Engineer: The target is a DUF6415 family natural product biosynthesis protein from Streptomyces.

Target sequence: MTTAPGTVPRWVPKHDAAALADILAKAKAWQPLVIAGIFEDLDLALESPQPPPVEDLTALIGRLREHFRRLRDIAVSDPKFPPSDELEAVIKQGTPLYEAETPAGYRSALGLARRLAYAVHDLLDELITTLQDTE

Starting minibinder: SAEEIIRQKERFIELLEEYIEAVKAGDEEAKRRVARELVDVLEYLIPEMRAGLKDGESAELERDFSELLEELREFLAQ

Predicted structure:
């Protein structure tokens, strides 16, 4: 923005319309990580007294995979602060479960859900410990 | 809460769209009105983003939000 003639220079904004639109696009893409929702899914997989119906189980496995992916991405987000040996071990143990196709049989799929939930729990636990140590 | 963070994210998106339109139109009254609302939303969102688990994209967004908040406060102080 140019300064108007005959006036002293004024404060000018740092964000033009294009910069604001870039922030808007990033905000639209942002999916806040909700730790309480992760714990709810862990409870469904591990602590529920009754196993979920088949359609709920399929959706739960999908959500658990997404939780693992997002937590893993957080763990490796800063190359200057690589994950600890403990965190790398948890990622390595959980990656085959994350990559596995959902079995066709209900009991096998339930087994995958429970194993994936343990992997998500371990990864979340290590990440929360890391955050508490850096405060 | 999770529901509140999502609600405030959606509110931010609507307000930023309005703000961008006000900037393009040169509508100073609309800019100031929307800027005040944007400050309120950002003052809620930024601490929530700082307290949570962040990947690189959300950490970058939090910095963008903080820089925008600073600018909006400066604008409103004019």
């Amino acid at each position: 923005m140019t300064t108007a003639p005959g006036t002293v220079p004024r404060w000018v904004p740092k964000h033009d319309a294009a910069a604001l639109a870039d922030i808007l696009a990033k905000a639209k893409a942002w999916q806040p990580l909700v730790i309480a929702g992760i714990f709810e899914d862990l409870d469904l997989a591990l602590e529920s007294p009754q196993p979920p119906p088949v359609e709920d189980l399929t959706a739960l496995i999908g959500r658990l995979r997404e939780h693992f992916r997002r937590l893993r991405d957080i763990a490796v987000s800063d190359p200057k602060f690589p994950p600890s040996d403990e965190l790398e071990a948890v990622i390595k143990q959980g990656t085959p479960l994350y990559e596995a196709e959902t079995p066709a049989g209900y009991r096998s799929a339930l087994g995958l859900a429970r194993r994936l939930a343990y992997a998500v729990h371990d990864l979340l636990d290590e990440l929360i410990t890391t955050l508490q140590d850096t405060e | 809460s999770a529901e509140e963070i999502i609600r405030q994210k959606e509110r931010f998106i609507e307000l930023l769209e309005e703000y961008i339109e006000a900037v393009k139109a040169g509508d100073e009254e609309a800019k100031r009105r929307v800027a005040r609302e944007l400050v309120d939303v950002l003052e809620y969102l930024i601490p929530e983003m700082r307290a949570g688990l962040k990947d690189g994209e959300s950490a970058e967004l939090e910095r963008d939000f903080s820089e925008l908040l600073e600018e909006l406060r400066e604008f409103l102080a004019q």

Analyst: Every structure and outcome here comes from prediction, with nothing measured.

Engineer: The first candidate has E60K, E74R and F75L in the binder's third helix. What happens?

Analyst: Predicted affinity holds level. Lys60 gives up a salt bridge to target Lys26. At target Trp11, Arg74 keeps contact but loses the hydrogen bond, while Leu75 hardly reaches the ring. These interactions seem dispensable, and the starting design remains the parent sequence.

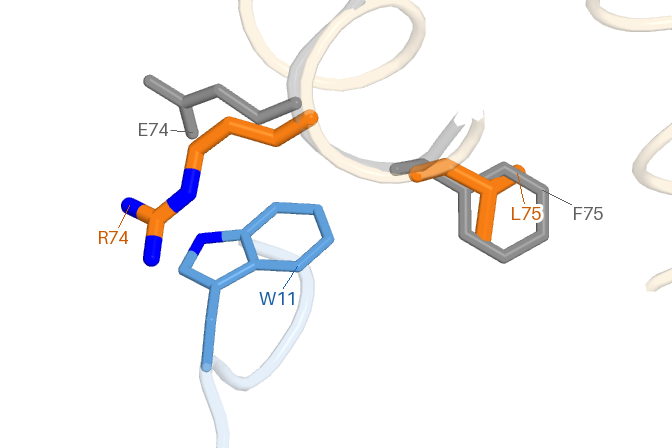
E74R and F75L beside target Trp11, with old side chains gray, new ones orange and target residues blue. Throughout, dashed lines are the polar contacts of just the one model drawn; some don't hold up in repeat predictions, and the text doesn't count them.

Engineer: What about A2S, I6K, G52T and E57P?

Analyst: No real change is predicted, so none is kept. Thr52, in the loop before helix 3, settles against target Leu33 and Val34, but Ser2 in helix 1 largely lets go of Val34, which may offset that. Positions 6 and 57 make no lasting contact.

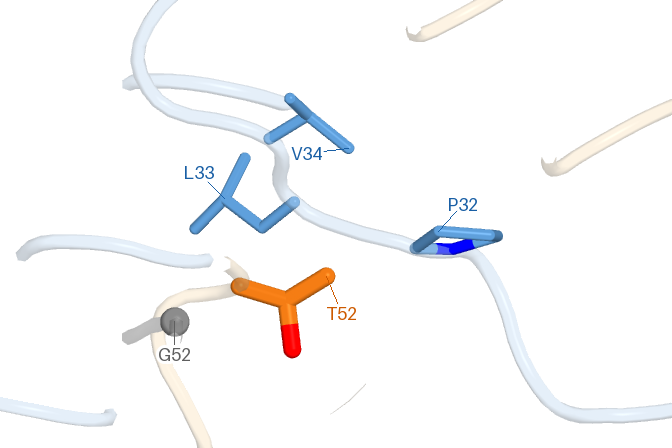
G52T with target Pro32, Leu33 and Val34.

Engineer: And I5T and E17K in helix 1, with E57P?

Analyst: Predicted affinity is about the same, and the parent sequence stays. Thr5 still meets target Pro32, and Pro57 stays off the interface. Lys17 keeps touching target Leu24 but turns a salt bridge with target Lys28 into a pairing of like charges, so that bridge probably contributes little.

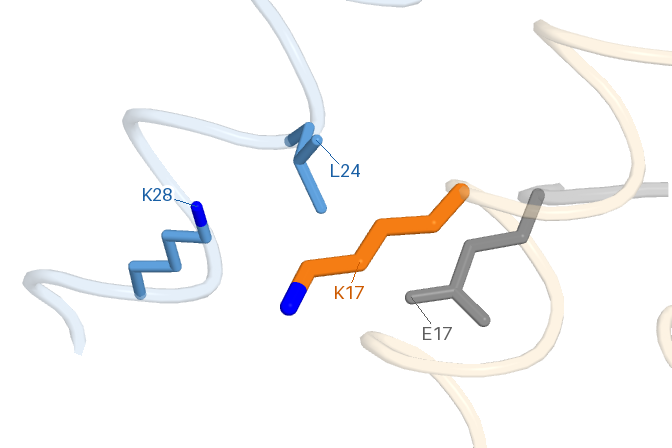
E17K with target Leu24 and Lys28.

Engineer: Suppose I5T comes with L16Q, L53M and S58E?

Analyst: That is expected to help, and it becomes the parent sequence. In the loop, flexible Met53 keeps its hydrophobic contacts with target Leu33, Ile35 and Leu131 and adds Ile74 and Leu127. Gln16 in helix 1 trades some packing for a hydrogen bond to the backbone of target Leu20. Glu58 in helix 3 reaches farther than serine and hydrogen-bonds to target Trp30, which Thr5 now touches too. No single mutation can take the credit.

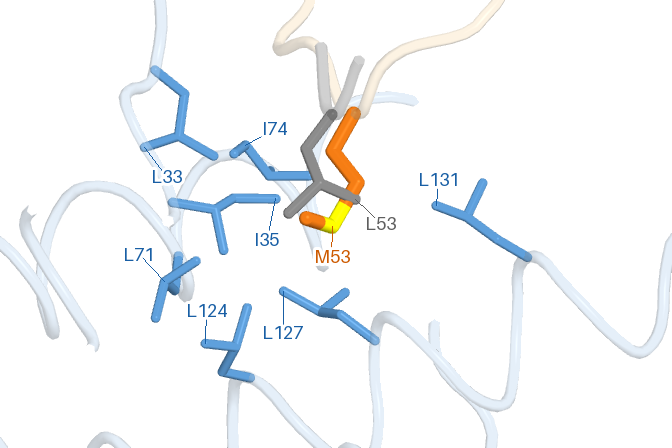
L53M among target Leu33, Ile35, Ile74, Leu127 and Leu131.

Engineer: How do E60K and E74R fare on this background?

Analyst: They bring neither a predicted gain nor a loss, and are dropped. The salt bridge to target Lys26 and the hydrogen bond to target Trp11 vanish again, suggesting that neither binder glutamate is essential.

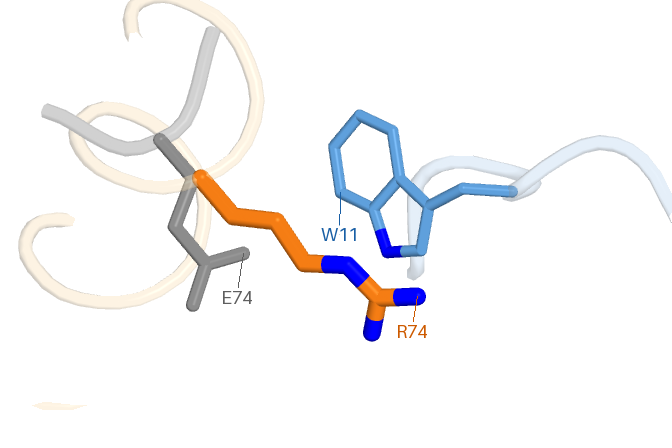
E74R next to target Trp11.

Engineer: What do I6E, Q16L, L42M and E58S do?

Analyst: Predicted affinity falls. Leu16 regains contact with target Leu20 and Ile23, but its side chain cannot make the hydrogen bond, and Ser58 loses the one to target Trp30. Position 6 only grazes the target and 42 stays clear, so the two reversions are the likelier cause. The parent sequence stands.

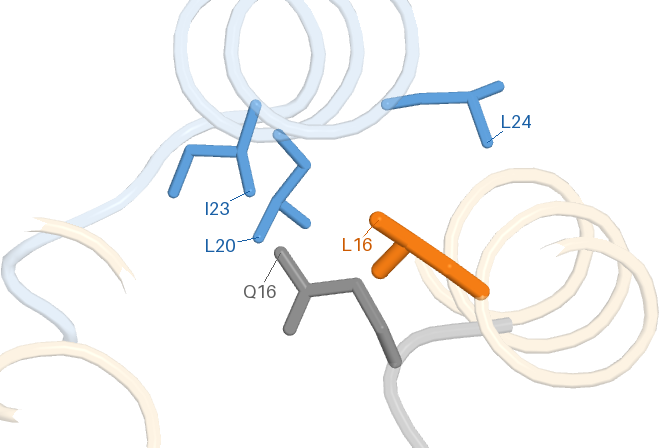
Q16L with target Leu20, Ile23 and Leu24.

Engineer: Where do I20T, D55A and F75M lead?

Analyst: To a predicted loss, so they are discarded. Ile20 in helix 1 covers target Leu20, Ala21 and Leu24, whereas the smaller, polar threonine only brushes Leu20. In the loop, Ala55 touches target Asp73 instead of Ile74, and Met75 still meets target Trp11. Thinner hydrophobic packing may be responsible.

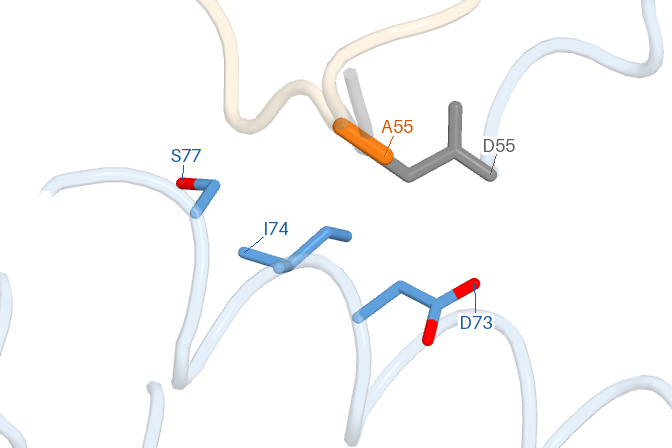
D55A near target Asp73, Ile74 and Ser77.

Engineer: What if Q16L and E58S are joined by V39I and D64L?

Analyst: The set is expected to hurt and is not kept. The hydrogen bonds to target Leu20 and Trp30 go again. Leu64 in helix 3 touches target Ile23 and Lys26 but cannot form aspartate's salt bridge, and binder Glu60 loses its bridge as well. Ile39 stays out of contact.

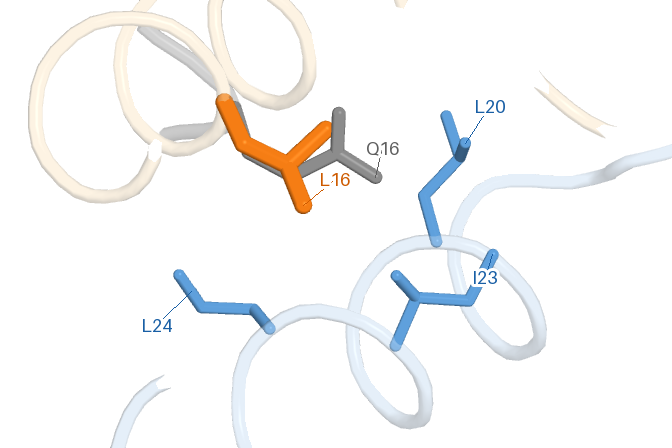
Q16L against target Leu20, Ile23 and Leu24.

Engineer: How about I20F, K24M, G56N and E58S?

Analyst: Predicted affinity drops, leaving the parent sequence in place. Phe20 reaches target Ala17 but leaves Ala21 and Leu24, perhaps fitting less well than branched isoleucine. Met24, further along helix 1, loses target Ala17, and Asn56 only skims target Ser77. Ser58 again lacks the bond to target Trp30, so the blame cannot be separated.

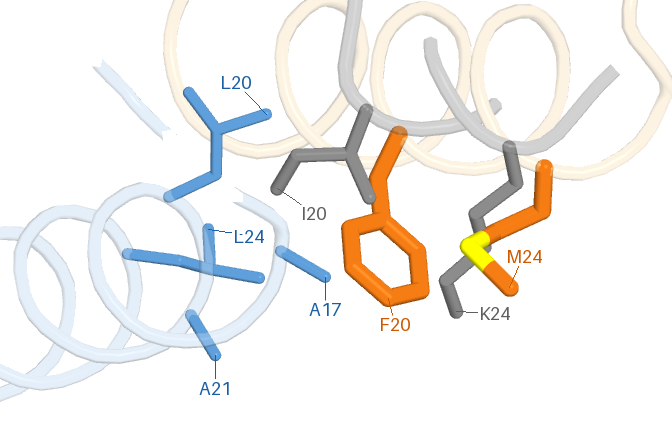
I20F and K24M with target Ala17, Leu20, Ala21 and Leu24.

Engineer: What comes of E10D and K54M?

Analyst: A predicted gain, and both enter the parent sequence. Asp10 in helix 1 makes no lasting contact. In the loop, Met54 hydrogen-bonds through its backbone to target Ser77, while binder Asp55 and Glu58 form salt bridges with target Arg70. Removing the lysine's positive charge may let this acidic stretch settle against the arginine.

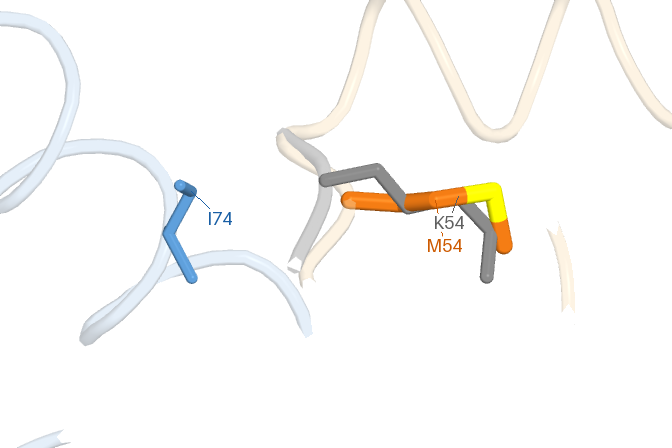
K54M near target Ile74.

Engineer: What is the result of M54W, E74F and F75W?

Analyst: Predicted affinity falls sharply, and all are rejected. Trp54 loses the bond to target Ser77 and occupies the patch of target Leu33, Ile35, Leu127 and Leu131. Binder Met53 loses target Ile35 and Ile74, as if crowded out. Phe74 and Trp75 both touch target Trp11, but without the glutamate's hydrogen bond.

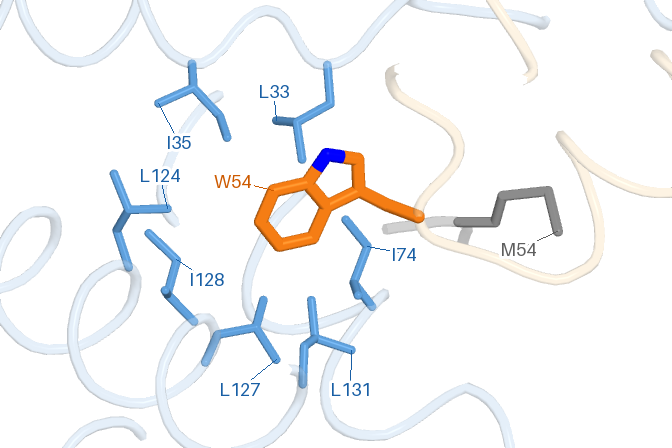
M54W among target Leu33, Ile35, Leu127 and Leu131.

Engineer: And E67D and Q78S, toward the binder's C-terminus?

Analyst: Predicted affinity barely moves, so the parent sequence is retained. Asp67 grazes target His15 as the glutamate does, and Ser78 still touches target Trp11. Both positions seem to tolerate shorter side chains.

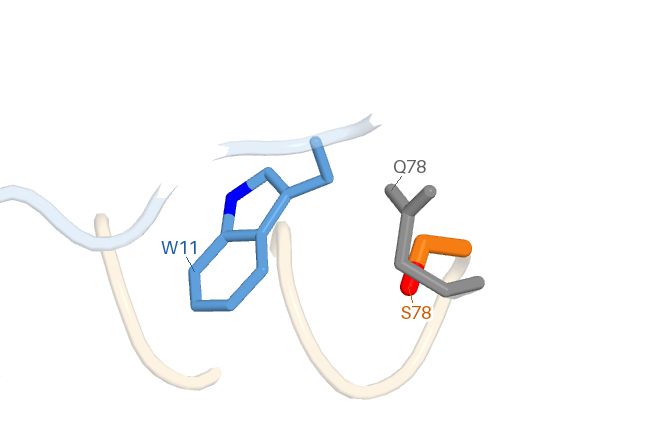
Q78S beside target Trp11.

Engineer: What about M54Y, F75W and Q78F?

Analyst: They are expected to hurt badly and are left out. Tyr54 loses the backbone bond to target Ser77 and makes only glancing contact. Trp75 stays on target Trp11, and terminal Phe78 spreads across target Pro9, Arg10 and Trp11. The extra aromatic contact does not compensate, and the contacts alone hardly explain so large a drop.

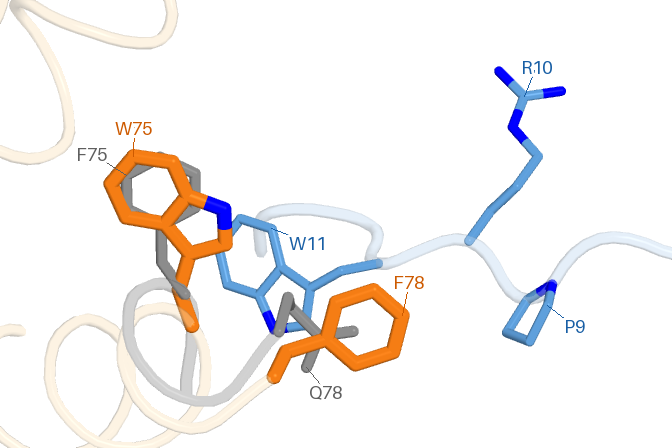
Q78F and F75W with target Pro9, Arg10 and Trp11.

Engineer: How do D55N, E58A, E71D and F75W turn out?

Analyst: The predicted loss is large, so none is carried forward. Neutral Asn55 and Ala58 give up both salt bridges to target Arg70, and Ala58 also leaves target Trp30. Asp71 in helix 3 keeps the hydrogen bonds to target Lys14 and His15 but no longer reaches Trp11. Trp75 gains a bond to that tryptophan's backbone, yet every candidate carrying it so far does much worse.

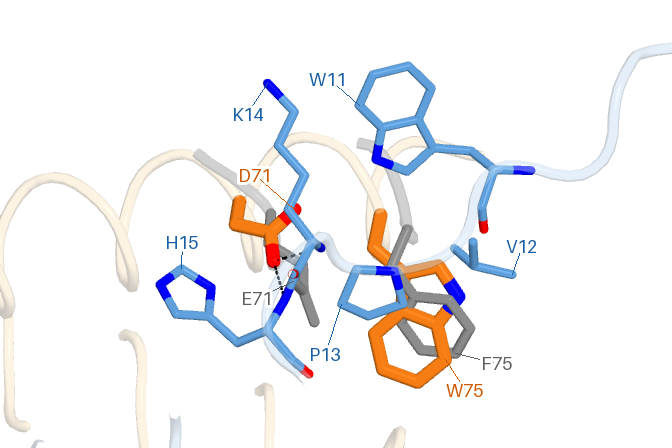
E71D and F75W along target Trp11 to His15.

Engineer: What happens with Q16M and E58V?

Analyst: Predicted affinity drops steeply, and the parent sequence is unchanged. Met16 lies against target Leu20, Ile23 and Leu24 without glutamine's hydrogen bond. Val58 hardly meets target Trp30 and cannot pair with Arg70. Binder Thr5, Phe12 and Ile13 each shed a contact too, so the two polar side chains may help seat helix 1.

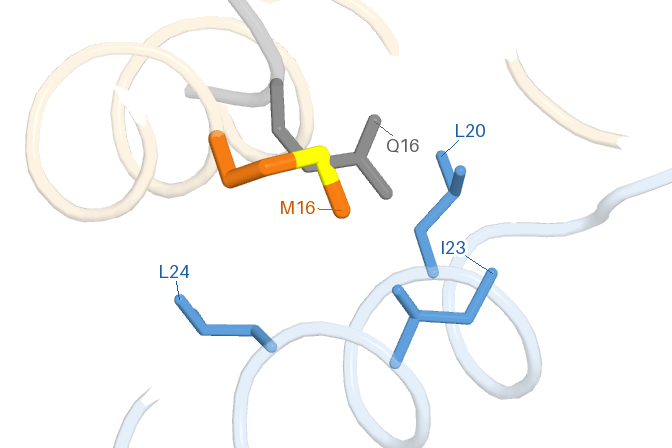
Q16M with target Leu20, Ile23 and Leu24.

Engineer: And E58V with F12I, L61W and F65M?

Analyst: That gives a large predicted loss and is set aside. Ile12 in helix 1 loses the ring's contact with target Ile23 and Ala27, though Met65 in helix 3 still touches both. Trp61 keeps leucine's contacts and adds a hydrogen bond to the backbone of target Lys26. That apparently cannot make up for losing Phe12, Glu58 and the bond from binder Gln16.

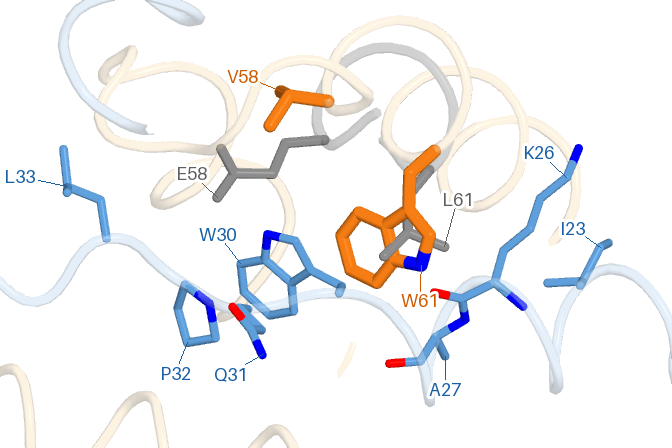
L61W and E58V near target Lys26, Ala27 and Trp30.

Engineer: What do P47S, M49L and A59R bring?

Analyst: Predicted affinity rises, and all three join the parent sequence. Alanine at 59 in helix 3 has no steady partner, but the long, positive arginine hydrogen-bonds to target Ser77 and forms a salt bridge with target Asp78. In helix 2, Leu49 preserves contact with target Trp30, and Ser47 stays off the interface. Arg59 is the plausible source, though it is never tested alone.

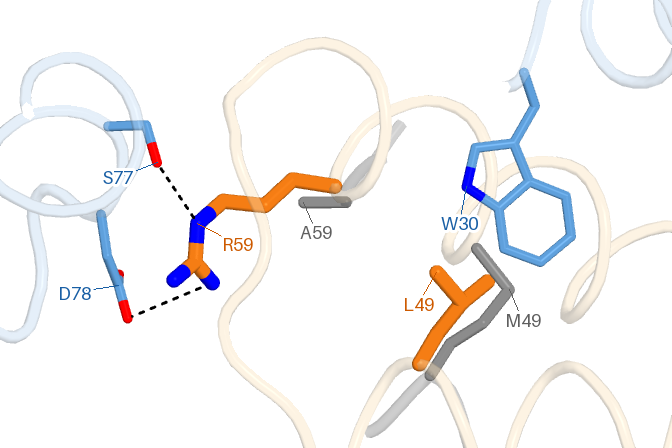
A59R and M49L with target Trp30, Ser77 and Asp78.

Engineer: Which design is best overall?

Analyst: That last candidate, with a confidently modelled interface and a large predicted gain over the start. It carries I5T, E10D, L16Q, P47S, M49L, L53M, K54M, S58E and A59R.

Final sequence: SAEETIRQKDRFIELQEEYIEAVKAGDEEAKRRVARELVDVLEYLISELRAGMMDGEERELERDFSELLEELREFLAQ

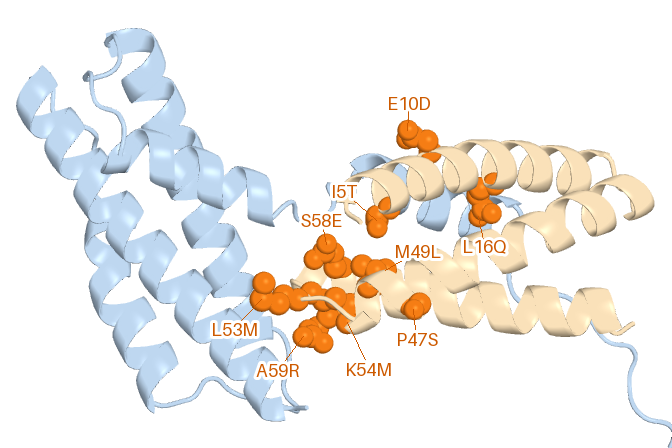
The final complex, with the target pale blue, the binder pale orange and side chains that differ from the start as orange spheres.

Engineer: So what does this target want from a binder?

Analyst: The predictions favor hydrophobic packing with well-placed polar groups. Binder Phe12, Ile13, Ile20, Leu61 and Phe65 cover the target helix from Leu20 to Ala27, with Gln16 bonding to its backbone. Flexible Met53 fills the patch at target Ile35, Ile74 and Leu127. Binder Glu71 holds target Lys14 and His15 in every favored design.

They also favor matching charges around the binder's loop: Asp55 and Glu58 for target Arg70, and Arg59 for target Asp78. Glu58 also bonds to target Trp30, and every candidate that replaces it has lower predicted affinity. The charges at binder positions 17, 60 and 74 seem to matter less.

The predictions argue against nonpolar replacements for Gln16 or Glu58, swapping out Phe12 or Ile20, large aromatics at 54 and tryptophan at 75, although each of these appears only alongside other mutations.